Q: What surface does this minibinder cover on chorismate mutase from Limosilactobacillus fermentum?

The target sequence is MAELEQLRNQINQVDERLVALLKQRFEIVEAVARTKQASGAPVFDPTRERAVLKRVVDLVANEDYQPAVAQVFTTIMDQAKQLERKKLC

The starting binder is SSLEELLKRIEKSLKATYELIDFYYELSRSGKISEEFFRRRVINVLKDSIENVREMIRAYLKQ

Modelled complex:
Amino acid sequence: MAELEQLRNQINQVDERLVALLKQRFEIVEAVARTKQASGAPVFDPTRERAVLKRVVDLVANEDYQPAVAQVFTTIMDQAKQLERKKLC
Amino acid sequence: SSLEELLKRIEKSLKATYELIDFYYELSRSGKISEEFFRRRVINVLKDSIENVREMIRAYLKQ
């Protein structure tokens, strides 16, 4: 039964990397918010959102994972927009 | 001309919003997202679009 525990440990290590990347992504989003505050640009950018979704679906390539990745990234972008609105208001 | 600029920005935003919804529809048709997720996505995208237009009008009125 060490095999299951070993796989869980591997997932935990991946999760640590995912959290670090998400933190970096949200830090960049905060910089985006400051740029938008200076220029008066609105938070929601549907052209950018479409481009991100197309890119991440293409990057994952595996058809079995595409629905999951698309749905995860819509959540990431929704949270990014909430963070931008908090910083602008 | 600044009112004309505002109207151009709103039109461009609405066209981009339509294209995003159409892209979500294509993802749903191809099985990359569920039909239920697509329906919820349309509601949220429209909500974001309305707020986008409100933000643009507010910025215009402050200048």

A: Its two helices and connecting loop lie across a target loop and the neighbouring helices, where nonpolar patches sit among charged side chains. All structures and binding effects here are predictions from modelled interfaces, not measurements.

Q: I'm curious whether T17V/K32W/R41H in the binder leaves the target bound more firmly.

A: No, less firmly, by prediction. Binder Lys32 originally rests on target Val57 and Gln66, and binder Arg41 forms a salt bridge with target Asp78. Histidine probably cannot sustain that bridge, but the variant has no reliable pose to inspect. The starting design remains the parent, the best so far.

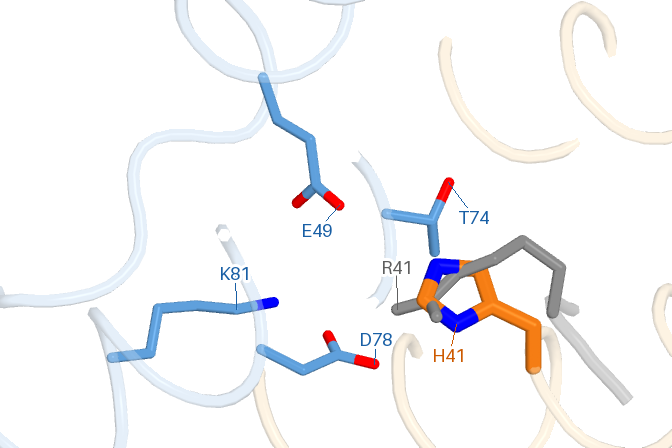
R41H is shown with the old side chain gray, the new one orange, and target Glu49, Thr74, Asp78 and Lys81 blue. In every panel, a dashed line is a polar contact in that particular model; the description keeps to bonds found in a majority of the models.

Q: So if I introduce A16G/F23Y, does binding go down?

A: No, predicted binding goes up, and both replacements carry forward. Binder Tyr23 keeps phenylalanine's contacts with target Arg50, Leu53 and Lys54, while Gly16 only grazes target Pro46, where alanine packed. Binder Glu55 and Met56 gain packing on the target loop, though Glu19 loses its bridge to target Arg50. Neither replacement can be credited alone.

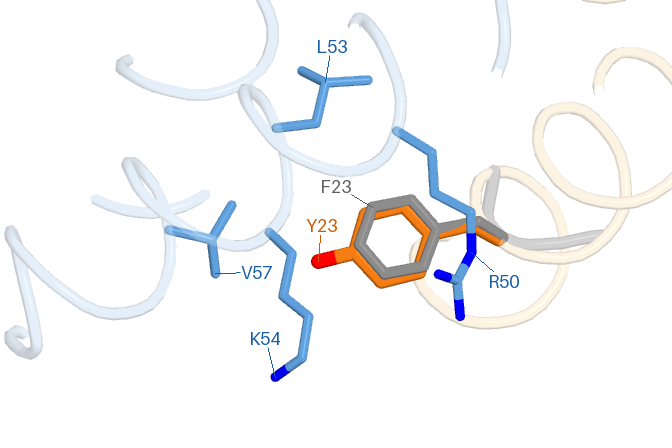
F23Y is shown with target Arg50, Leu53, Lys54 and Val57.

Q: Predict the effect of I33Y on complex formation.

A: It is predicted to be favoured, making this the parent. Isoleucine hardly reaches target Ala70, whereas the larger ring lies against Pro67, Ala70 and Gln71. Binder Lys32 also gains a salt bridge to target Glu63 and contact with Pro67, suggesting a better seated loop.

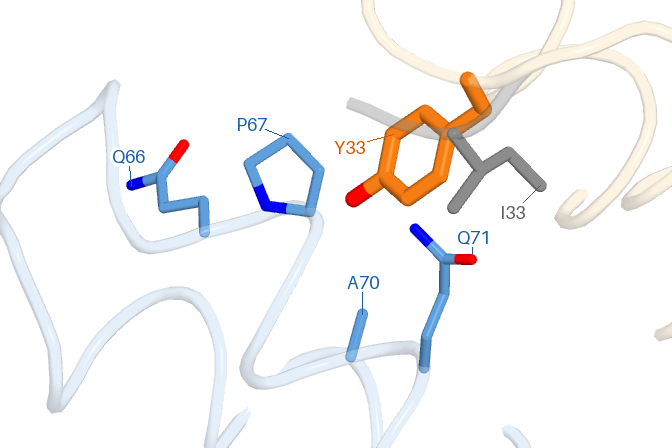
I33Y is shown with target Gln66, Pro67, Ala70 and Gln71.

Q: Does K32I hold the target more firmly than the parent does?

A: No, far less firmly in the prediction. Isoleucine touches target Gln66 but cannot pair with Glu63, and binder positions 32 and 33 both leave target Pro67. A new hydrogen bond from binder Tyr33 to target Thr74 apparently fails to compensate.

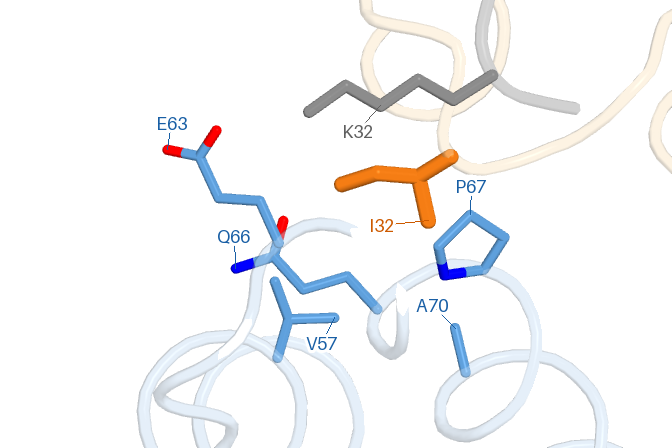
K32I is shown with target Val57, Glu63, Gln66, Pro67 and Ala70.

Q: With K32S/F37L/D48Q, does binding go down?

A: Yes, predicted binding drops sharply. No dependable pose emerges, but the replacements remove the charges that pair with target Glu63, Lys81 and Arg85, plus the ring against Gln71 and Thr74. Any of these losses could contribute.

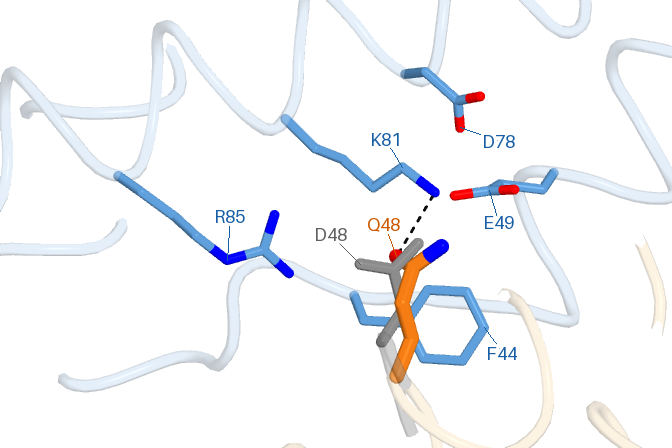
D48Q is shown with target Phe44, Glu49, Asp78, Lys81 and Arg85.

Q: What should T17W/F37N/N52Y do to complex formation?

A: It is predicted to be strongly disfavoured, with the binder's placement uncertain. Binder Phe37 loses its ring, and bulky aromatics replace Thr17 and Asn52 beside target Phe44. Lost packing and crowding are both plausible.

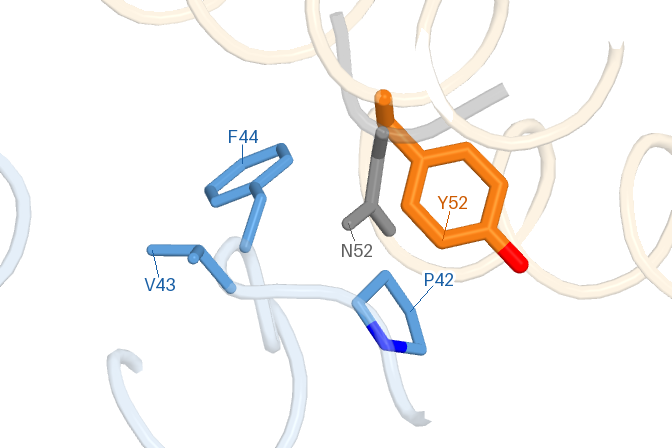
N52Y is shown with target Pro42, Val43 and Phe44.

Q: I'd appreciate your insight on K32I/E51I: is the grip firmer?

A: No, it is expected to be far weaker. Binder Ile51 gains packing against target Arg85, but the Glu63 bridge disappears again. K32I alone does similar damage, making it the likely cause.

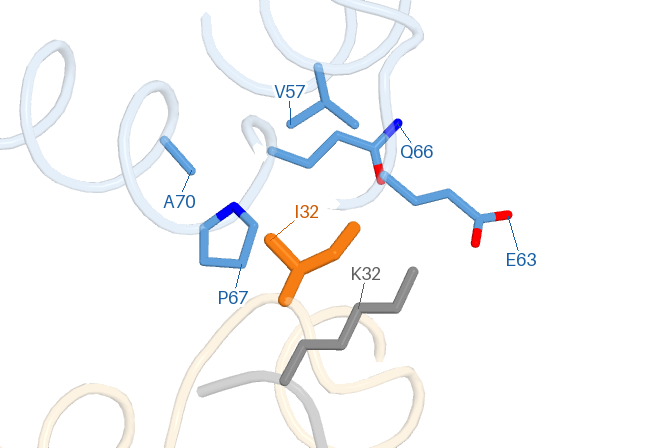
K32I is shown near target Glu63, Gln66 and Pro67.

Q: If I introduce F37H/E51D/N52L, does binding fall?

A: Yes, modelled binding drops. Binder His37 keeps target Gln71 but loses Thr74, and Asp51 has no lasting contact. Binder Leu52 touches target Pro42 but gives up asparagine's packing and backbone hydrogen bond at target Phe44. The bridge to target Glu63 also goes.

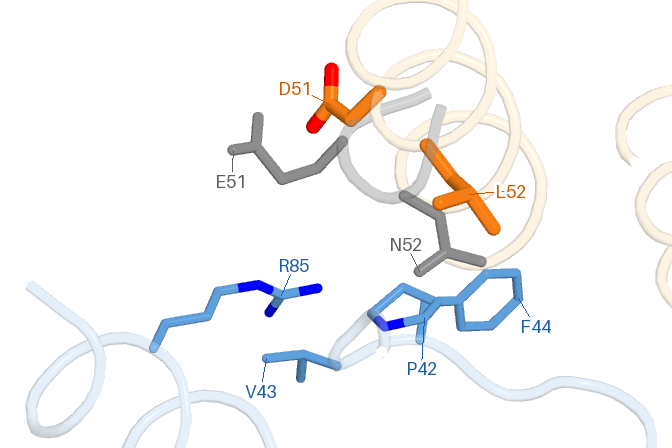
N52L and E51D are shown with target Pro42, Val43, Phe44 and Arg85.

Q: Predict the outcome of S13N.

A: Complex formation is predicted to be about unchanged, so the parent stays. Asparagine packs against target Pro46, which serine only brushes, and binder Glu51 meets target Arg85, yet these contacts bring no clear benefit.

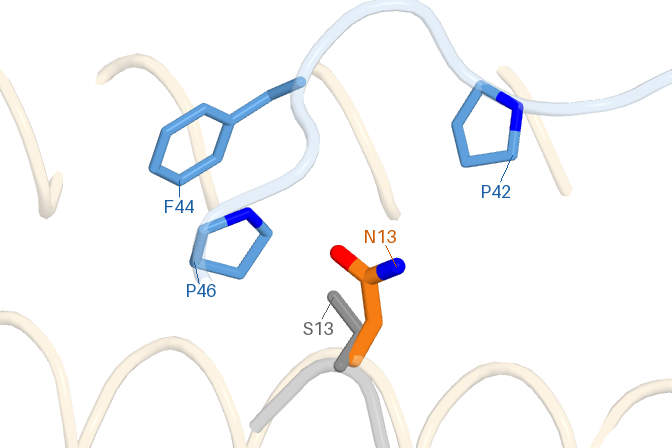
S13N is shown with target Pro42, Phe44 and Pro46.

Q: Does K12D/N44Q/N52A leave the target bound more firmly?

A: Yes, more firmly, as computed, and all three carry forward. Binder Asp12, like the lysine, has no stable contact, and position 44 still only skims target Asp78. Binder Ala52 loses a backbone hydrogen bond but stays against target Pro42 and Phe44, and binder Ser49 joins it on Phe44. Alanine may allow a closer fit, but the contacts do not fully explain the gain, since binder Tyr24 and Arg41 lose polar links to target Glu49.

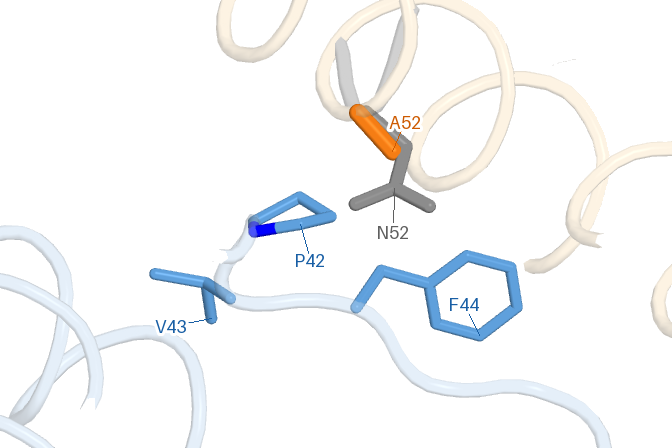
N52A is shown with target Pro42, Val43 and Phe44.

Q: And with Y33A/D48E/E55D, does binding go down?

A: Yes, it is predicted to drop steeply. Binder Glu48 preserves aspartate's salt bridges, so suspicion falls on the shortened side chains. Binder Ala33 abandons the patch around target Pro67, Asp55 loses target Pro42 and the Val43 backbone, and the bridge to target Glu63 breaks.

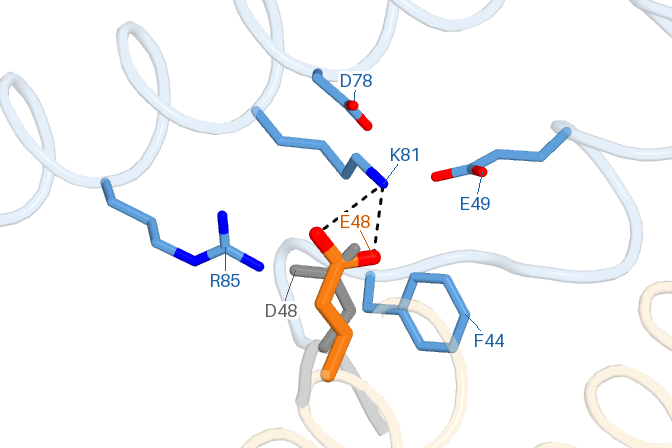
D48E is shown with target Phe44, Glu49, Asp78, Lys81 and Arg85.

Q: How should E19K/F37D affect complex formation?

A: It is predicted to be heavily disfavoured. Without a trustworthy pose, the reasons are inferred: binder Lys19 could repel target Arg50, and Asp37 puts a charge where a ring covered target Gln71 and Thr74.

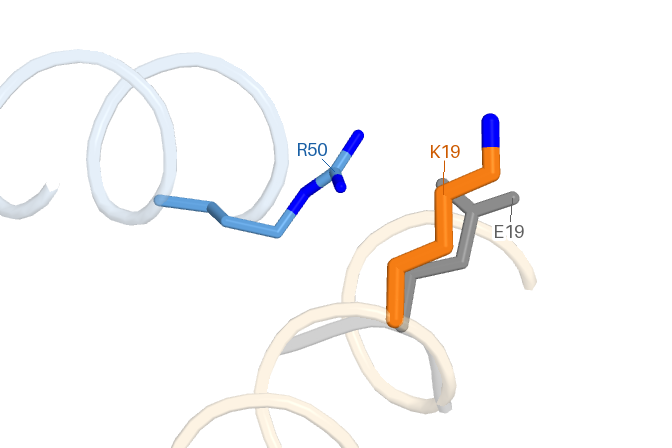
E19K is shown near target Arg50, with the variant laid onto the parent's pose.

Q: I'm curious whether G16A/Y33I gives a firmer hold.

A: No, the predicted hold is weaker. Binder Ala16 regains target Pro46, but Ile33 scarcely reaches target Ala70 and Gln71, and binder Lys32 leaves target Glu63. This mirrors the I33Y trial, suggesting again that tyrosine helps position its neighbour.

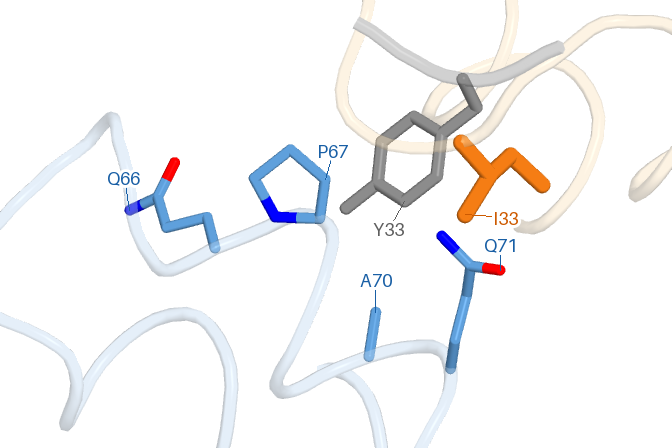
Y33I is shown with target Gln66, Pro67, Ala70 and Gln71.

Q: So if I introduce S13N/V45T, does binding drop?

A: No, computed binding rises, giving a new parent. Binder Asn13 packs against target Pro46 and hydrogen-bonds to the backbone of Phe44, a residue that binder Thr45 contacts more fully than valine did. Binder Arg9 also bonds to the target's Gly40 backbone. S13N was about neutral earlier, so the gain may depend on V45T or on the changed parent.

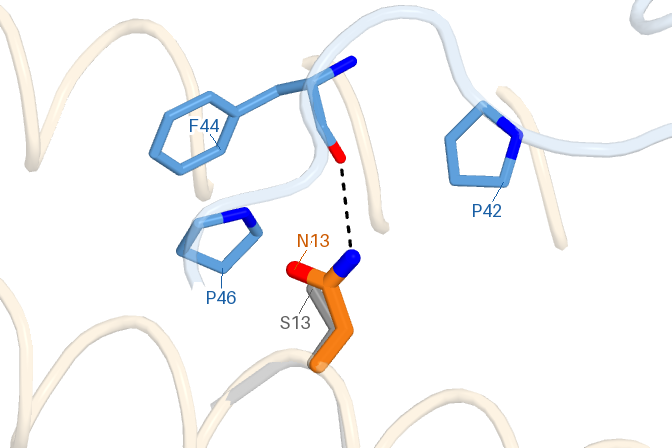
S13N is shown beside target Pro42, Phe44 and Pro46.

Q: Predict what K32I does on this parent.

A: Complex formation is again predicted to be strongly disfavoured. The bridge to target Glu63 and the packing on Pro67 vanish, and the added contacts around target Phe44 apparently cannot make up for them.

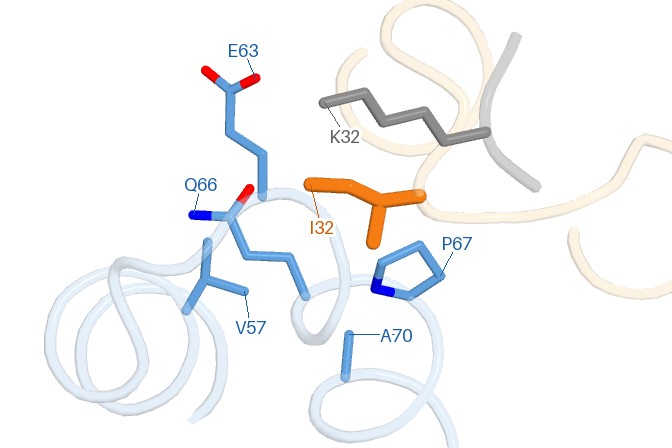
K32I is shown among target Val57, Glu63, Gln66, Pro67 and Ala70.

Q: Does R9Q/F37Q bind the target more firmly?

A: No, less firmly, by prediction. Binder Gln9 loses arginine's hydrogen bond to target Gly40. Binder Gln37 gains one to target Gln71 but leaves Thr74, and the Glu63 bridge is lost too. Either replacement could be responsible.

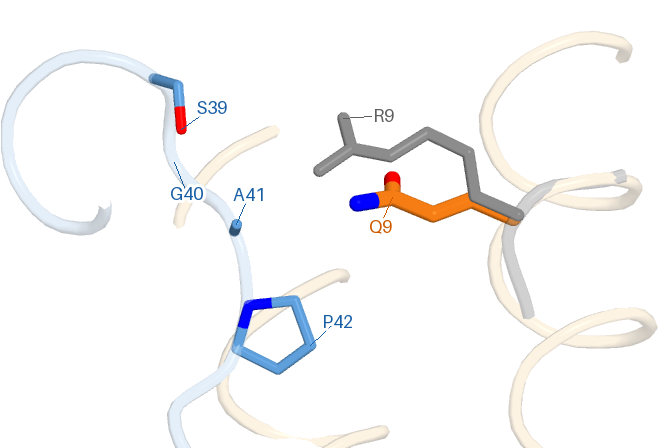
R9Q is shown with target Ser39, Gly40, Ala41 and Pro42.

Q: Which design is best overall?

A: The one carrying K12D/S13N/A16G/F23Y/I33Y/N44Q/V45T/N52A, predicted to bind far better than the start. Its sequence is SSLEELLKRIEDNLKGTYELIDYYYELSRSGKYSEEFFRRRVIQTLKDSIEAVREMIRAYLKQ

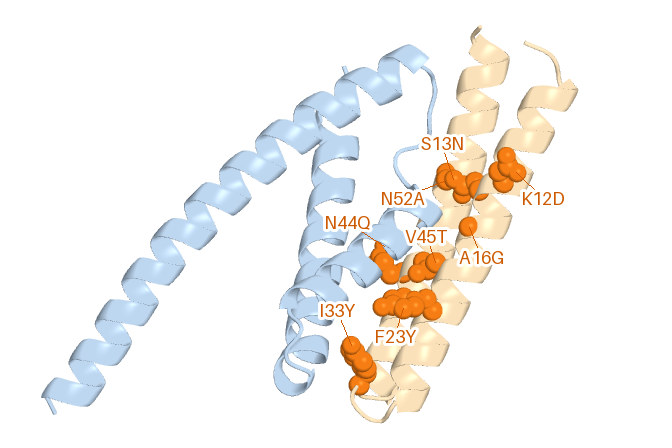
The final complex is shown with the target pale blue, the binder pale orange and the changed side chains as orange spheres.

Q: What does this target want from a binder?

A: The predictions most clearly favour Lys32 and Tyr33 in the binder's loop: a positive charge for target Glu63 and a broad ring over Pro67, Ala70 and Gln71.

Support elsewhere comes from combined replacements or contacts alone. Binder Leu20, Tyr23, Tyr24 and Phe37 supply large packing surfaces against the target helices. Binder Arg41 pairs with target Asp78, and an acid at binder position 48 pairs with target Lys81 and Arg85. Compact binder residues at 45, 49 and 52 surround target Phe44, while binder Arg9, Asn13 and Glu55 hydrogen-bond to the target loop's backbone.

The predictions argue against trading binder Lys32 for a nonpolar residue or shrinking Tyr33 and, less certainly, against replacing Phe37, adding bulk at 52 or shortening Glu55.